# A nanobody against ribosomal protein uS8

The surface this nanobody covers on small ribosomal subunit protein uS8 spans a helix, a strand and nearby loops, where aromatic side chains mix with charged and polar ones.

Target sequence: MNLSDPVANMLTSIRNANMRGYKTVIFPYSVFKWQICKKLVGNNFLSQCWYDDKNRNIKVDIKYANQNSRIHQIKKISKPSQHIHWQVAELKKNCRGRGFYFISTPFGLLTHREALAKNQGGKIIFFIS

Starting nanobody: QVQLVESGGGLVQAGGSLRLSCAASRRSFRLLTMAWFRQAPGKEREFVAKISDDGDTTTYGDSVKGRFTISRDNAEYLVYLQMDSLKPEDTAVYYCAATRLYGDFTGEEYFDYWGQGTQVTVSS

Co-folded model of the target and the binder:
Amino acid sequence: MNLSDPVANMLTSIRNANMRGYKTVIFPYSVFKWQICKKLVGNNFLSQCWYDDKNRNIKVDIKYANQNSRIHQIKKISKPSQHIHWQVAELKKNCRGRGFYFISTPFGLLTHREALAKNQGGKIIFFIS
Amino acid sequence: QVQLVESGGGLVQAGGSLRLSCAASRRSFRLLTMAWFRQAPGKEREFVAKISDDGDTTTYGDSVKGRFTISRDNAEYLVYLQMDSLKPEDTAVYYCAATRLYGDFTGEEYFDYWGQGTQVTVSS
């Protein structure tokens, strides 16, 4: 567990659970992690998420259909040692094909399609497909 | 631990409007999905509307879509249900409900906290 990158730790836990076919993943709460989890539910990678106030944990359920999840790849893009920012032109160039880039913007956490619709660049947090 | 208190119910003529309010006991309110359900005499409790913790996602039951609007004020710990174009079939006790879950669900079994209800009567 890398305590200097809590978001990467969460994404690794989801990736590992997905590979093993587990339904529920649990990790420590933060506001930013909670925002990510809600976006993953809204984009049908997770079926639901909830906050366990007593233990200060987030719990998420991976969405499965026919014993397969929708999750094929999860990759953290920006790291504590290297922050990756893309402007609109870079989003158009780099965000091609299937999958979702999630970008931190002044409008909050957005997919690359939402960010392009708002003509907004930002910090690239992670990719999921 | 979360207390919910509904208000704003009453008697209204068909075609009229009414706004229900639900006051929450705070603190964890901004992490809660909030919903309205209703129950007419002799019927099962029916989902009316829900709103995500940040207000960005709303869901409506088919029978109220286009006529009812759910909203929330996180600074004041309030949830509203604006009911327009009311019909006699909307007559029911309306319940405010809450859950810590975020997801695509509408069943009452997903909601942990419930108010006592407020009566809405729509006369023809």

All structures and binding outcomes here are computed, with no experiment behind them. Numbering is sequential along each chain and follows no antibody scheme.

The target's helix presents W34, K38 and V41, its strand includes S47 through Y51, and its loops supply Y29 and D53. The binder meets them with its three recognition loops, CDR1, CDR2 and CDR3. Every mutation is in the binder, and each mutant is built on, and compared with, the best design so far.

## CDR3 and the target's strand

Q: What's the verdict on R100Q/G103I?

A: Unfavourable, with far weaker predicted binding. In the starting CDR3, R100 forms a salt bridge with target D53, while G103 grazes target V41, S47 and Q48. The mutant cannot be placed reliably on the target, and either the lost charge or the added bulk could be responsible.

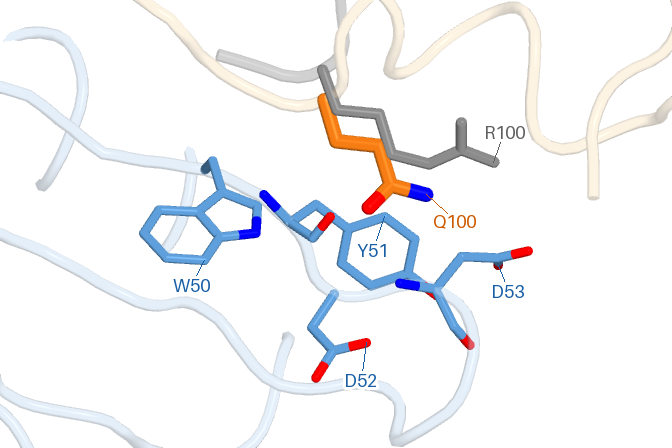
R100Q near target W50, Y51, D52 and D53, with the old side chain gray, the new one orange and target residues blue. Each close-up shows one of several predicted models, with close polar atoms joined by dashes; the text follows the consensus of the predictions, so the two can differ.

Q: Would R100L alone be considered an affinity-maturing change?

A: No, predicted affinity erodes sharply. Leucine cannot reproduce the salt bridge to target D53, and no dependable binding arrangement emerges. The starting design seems to have nothing that compensates for losing the arginine.

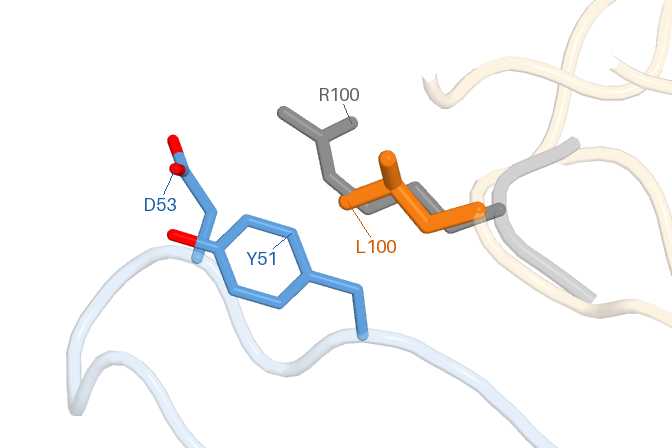
R100L beside target Y51 and D53.

Q: How does D54S/Y102F bind compared with the best design so far?

A: Far more weakly, in the prediction. D54 in CDR2 normally pairs with target K38, while Y102 in CDR3 rests against target W34, K38, V41 and C49 and makes a backbone hydrogen bond with C49. With a charge and a hydroxyl removed together, the binder's position becomes uncertain and neither mutation can be singled out.

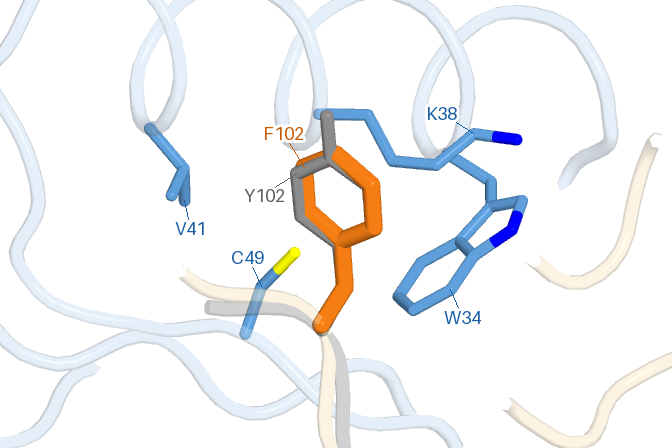
Y102F among target W34, K38, V41 and C49.

Q: Is L31M/Y102M expected to enhance or reduce affinity?

A: It is expected to reduce it greatly. Flexible methionines replace both the CDR1 leucine lying on target Y51 and the tyrosine spanning the target's helix and strand. They may fit less snugly, but there is no trustworthy complex to inspect.

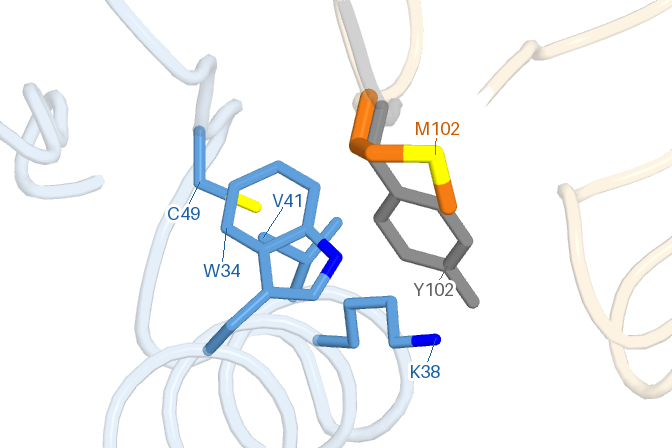
Y102M with target W34, K38, V41 and C49.

Q: What's the verdict on L101Y/G103N?

A: Favourable: predicted binding improves greatly, and this becomes the best design so far. Where L101 touches only target W50, Y101 also reaches Q48. N103 turns glycine's glancing contact into packing and a hydrogen bond with that same glutamine. Elsewhere, binder R100 gains contact with target W50, and binder Y102 loses target W34. A broad ring and an amide probably suit this aromatic and polar stretch of strand, though the pair shares the credit.

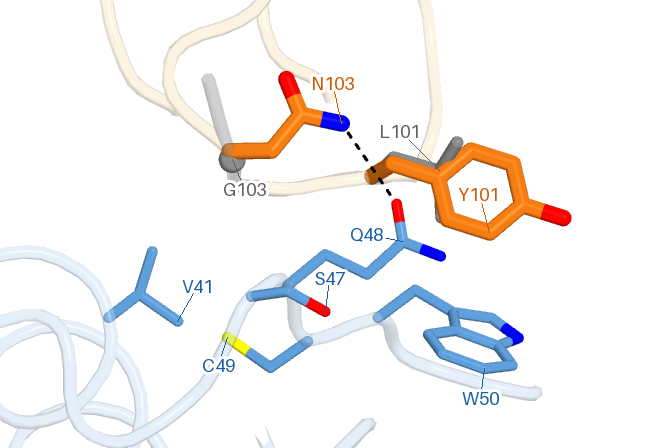
L101Y/G103N beside target V41 and S47 through W50.

Q: Would L31S/N103S count as affinity maturation?

A: No, computed affinity falls steeply. S31 hardly reaches target Y51, and S103 still touches target Q48 but loses the hydrogen bond. Both serines seem too short for the job, and binder Y102 regaining target W34 does not make up the difference.

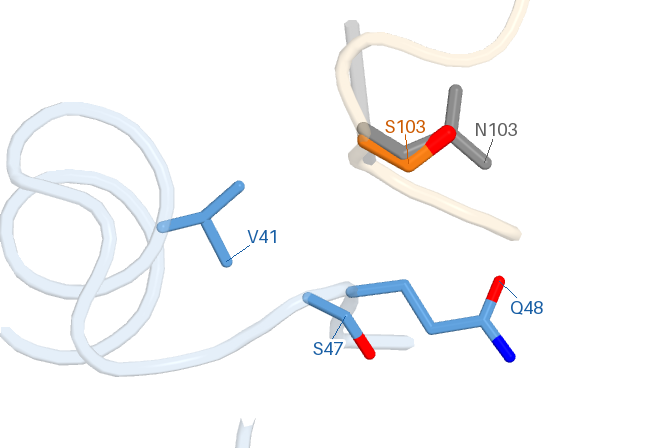
N103S near target V41, S47 and Q48.

Q: How does D54N/Y101E compare with the best design so far?

A: It is predicted to bind far more weakly. The mutations remove the charge facing target K38 and put an acid where a ring lies on target Q48 and W50. Either could hurt, and the mutant settles into no convincing position.

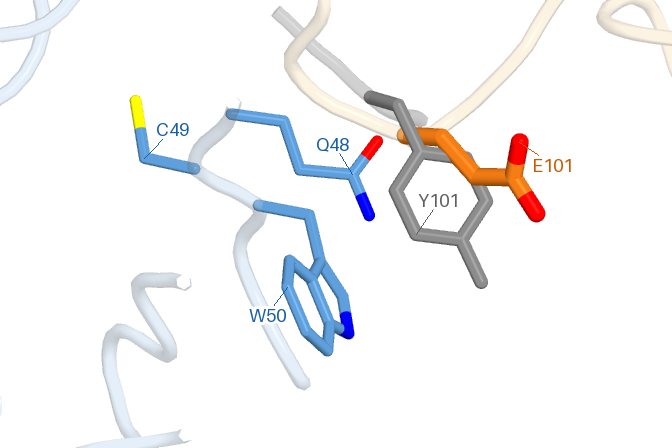
Y101E laid onto the earlier design's pose, with target Q48, C49 and W50.

## The rim of the interface

Q: Is S28L expected to enhance or reduce affinity?

A: It is expected to do neither, so it is set aside. S28 in CDR1 only brushes target D53, whereas leucine lies against both Y51 and D53. Binder L31 also picks up target Y29 and W34, but binder R100 leaves target W50. The gains and the loss may cancel.

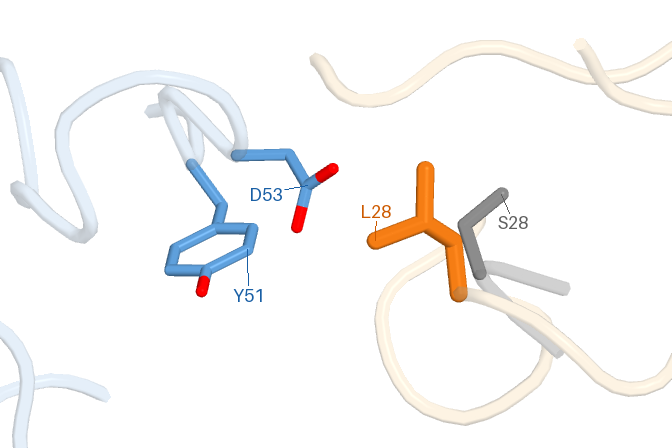
S28L next to target Y51 and D53.

Q: What's the verdict on D112Q?

A: Favourable: modelled binding improves, and the mutation is carried forward. Neither residue at this CDR3 position makes a lasting contact with the target, although binder L31 gains target Y29. Removing the charge may influence the loops indirectly, but the contacts don't settle the reason.

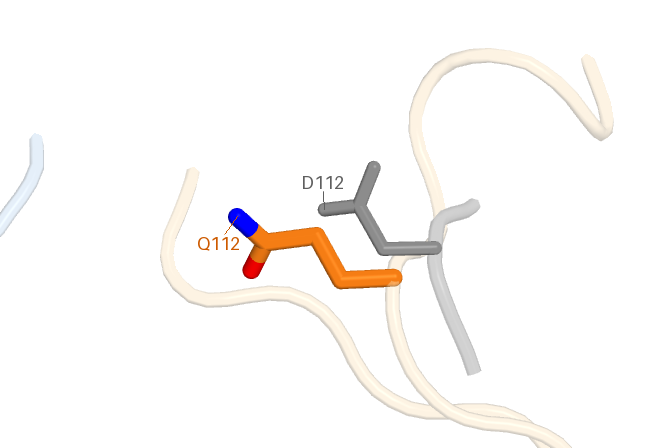
D112Q, with no target residue close enough to draw.

## Across the helix and strand

Q: Would D54N alone mature affinity?

A: No, it erodes predicted affinity. The salt bridge to target K38 becomes a hydrogen bond, and binder L31 loses target Y29. Binder D56 now pairs with the lysine, but that apparently does not replace a negative charge at position 54.

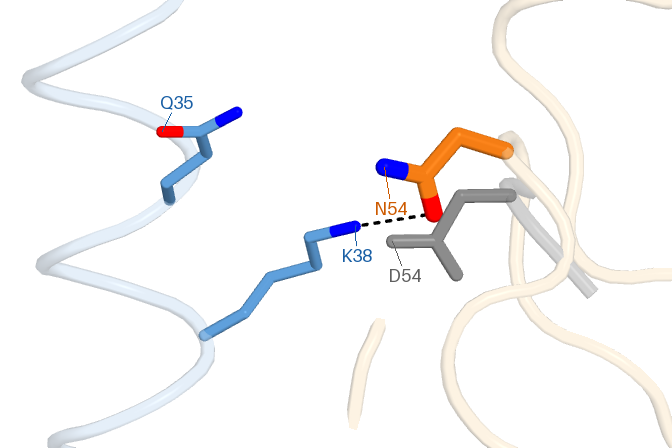
D54N beside target Q35 and K38.

Q: How does Y101L/N103G bind relative to the best design so far?

A: Much more weakly, by prediction. Restoring the starting residues leaves L101 on target W50 alone and G103 skimming the surface. The packing and hydrogen bond at target Q48 disappear, supporting the idea that this glutamine is an important anchor.

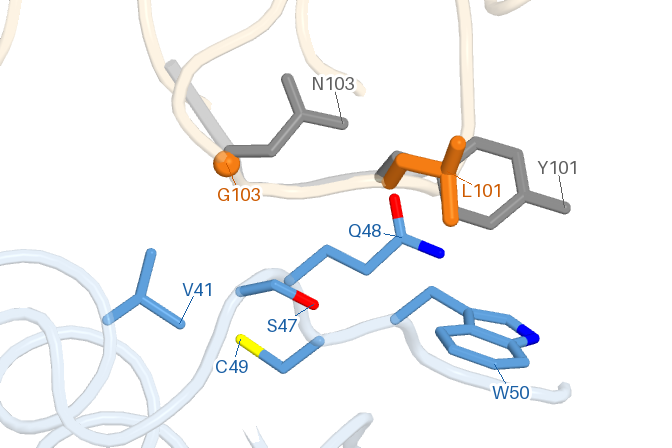
Y101L/N103G with target V41 and S47 through W50.

Q: Is R100L expected to enhance or reduce affinity in the current design?

A: It is expected to reduce it sharply. Here the arginine's steady contact is packing against target W50, and leucine makes only faint contact with target C49, W50 and Y51. It seems to give up one hold without finding another.

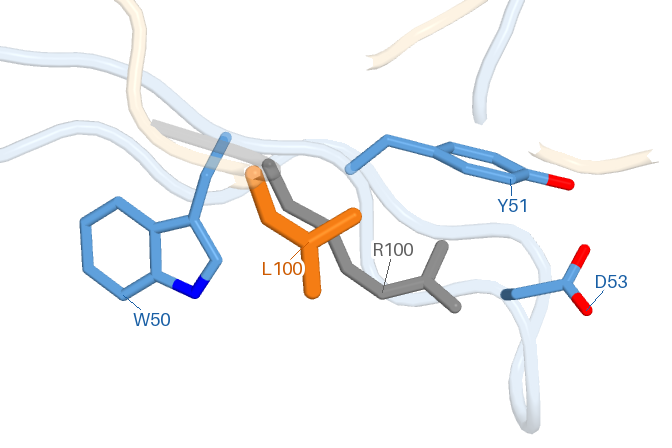
R100L near target W50, Y51 and D53.

Q: What's the verdict on L31I/D54T?

A: Unfavourable, with weaker computed binding. I31 keeps target Y51 but loses Y29. T54 offers target K38 a hydrogen bond in place of a salt bridge, and binder D56 again steps in. The pattern resembles D54N alone, so isoleucine's own effect is unclear.

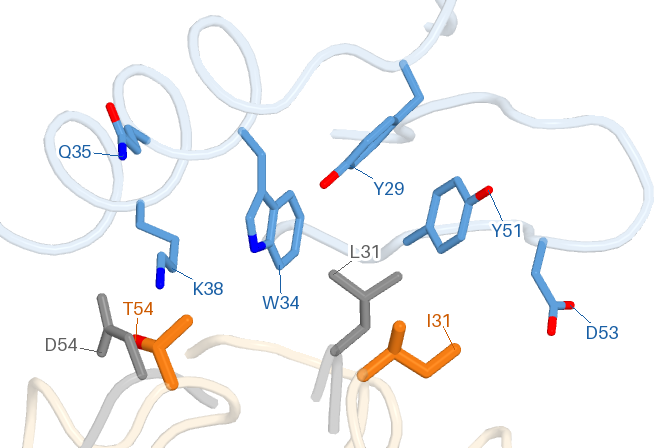
L31I/D54T with target residues including Y29, W34, K38 and Y51.

## CDR1 and CDR3 on the aromatic surface

Q: Would S28L/R100L be an affinity-maturing change?

A: Yes, predicted affinity matures, and both mutations join the best design so far. L28 lies against target Y51 and D53, where serine has no stable contact. L100 trades arginine's contact with target W50 for packing and a backbone hydrogen bond with Y51. Meanwhile, binder R27 forms a salt bridge with target D53.

Neither mutation helps when tried alone. A plausible reading is that L28 helps seat L100 against the strand while R27 supplies the positive charge.

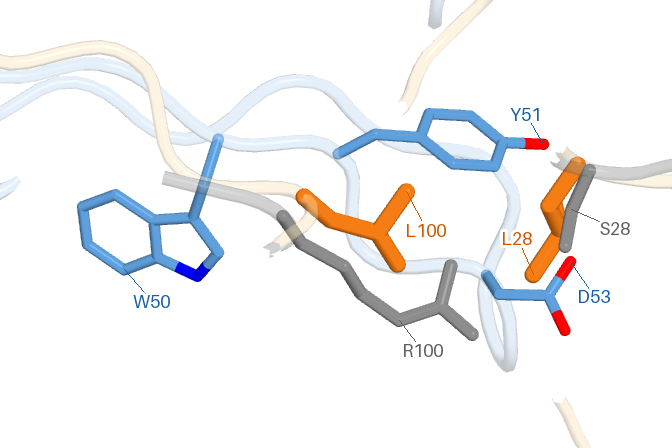
S28L/R100L around target W50, Y51 and D53.

Q: How does Y102M alone compare with the best design so far?

A: It is modelled to bind more weakly. Methionine keeps the packing against target W34, K38 and C49, along with the backbone hydrogen bond, but misses V41. A flat ring may fill the space between helix and strand better than a slender chain.

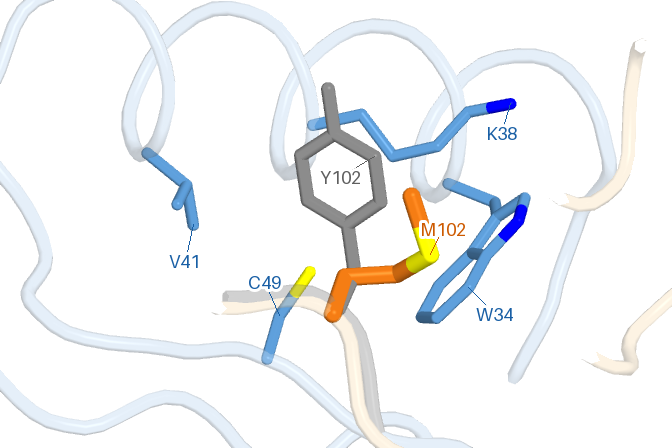
Y102M amid target W34, K38, V41 and C49.

Q: Is L31N expected to enhance or reduce affinity?

A: It is expected to reduce it. By now L31 touches target Y29, W34 and Y51, and asparagine retains only Y51. The side chains are similar in size, which suggests that this aromatic cluster prefers a nonpolar partner.

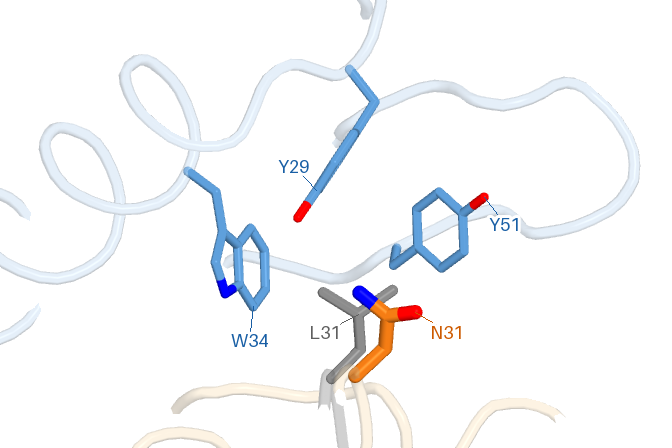
L31N facing target Y29, W34 and Y51.

Q: What's the verdict on L28R/Y101T?

A: Unfavourable, with much weaker predicted binding. R28 gains a salt bridge to target D53, but loses target Y51 and brings its positive charge close to target R56. T101 still touches target Q48 and W50, though with a smaller side chain. Repulsion and reduced packing could both contribute.

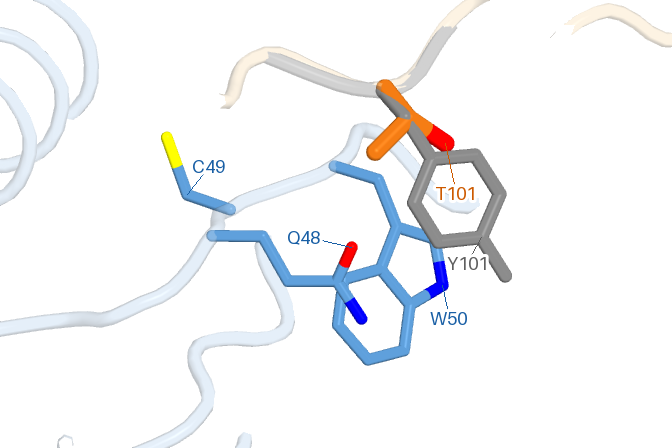
Y101T beside target Q48, C49 and W50.

Q: Would Y102H mature affinity?

A: No, predicted affinity stays about level, and tyrosine is retained. Histidine preserves the contacts with target W34, K38, V41 and C49, including the backbone hydrogen bond. A smaller aromatic ring appears sufficient here.

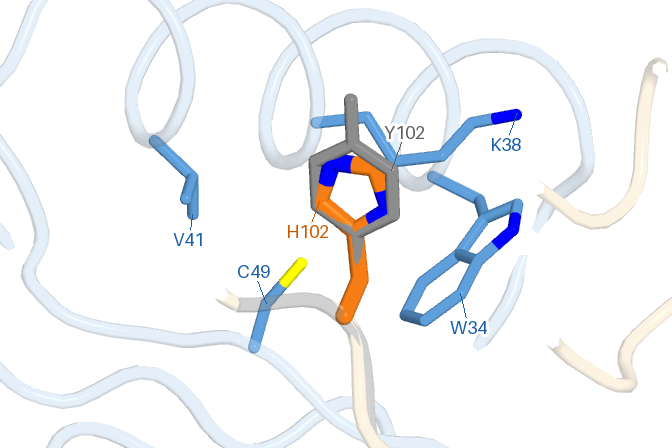
Y102H among target W34, K38, V41 and C49.

## The whole interface

The best design overall carries S28L/R100L/L101Y/G103N/D112Q. It is predicted to bind far better than the starting nanobody, with a confidently modelled interface.

Final sequence: QVQLVESGGGLVQAGGSLRLSCAASRRLFRLLTMAWFRQAPGKEREFVAKISDDGDTTTYGDSVKGRFTISRDNAEYLVYLQMDSLKPEDTAVYYCAATLYYNDFTGEEYFQYWGQGTQVTVSS

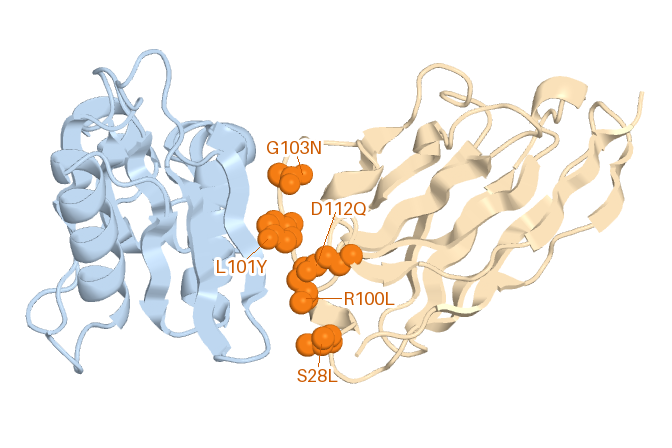
The final complex, with the target pale blue, the binder pale orange and side chains that differ from the start as orange spheres.

What does this target want from a binder? Along its strand, the predictions favour a CDR3 that makes backbone hydrogen bonds with target C49 and Y51, while binder Y101 and N103 together engage target Q48 and W50. At binder position 102, they favour a tyrosine or histidine ring that reaches target V41. Phenylalanine appears only alongside another mutation, so its own effect remains open.

At the helix, they favour an acidic CDR2, with binder D54 and the binder's own, unmutated D53 both pairing with target K38. Leucine at binder position 31 suits the cluster of target Y29, W34 and Y51. Leucines at binder positions 28 and 100 are favoured as a pair around target Y51, with binder R27 meeting target D53. Away from direct contact, glutamine is preferred to aspartate at binder position 112.

In the binder, the predictions argue against neutralizing D54, making position 31 polar, putting methionine at 102, shrinking 101 and 103 together, or removing R100 without the accompanying leucine at 28. A positive charge at 28 also deserves caution, because target R56 is close by.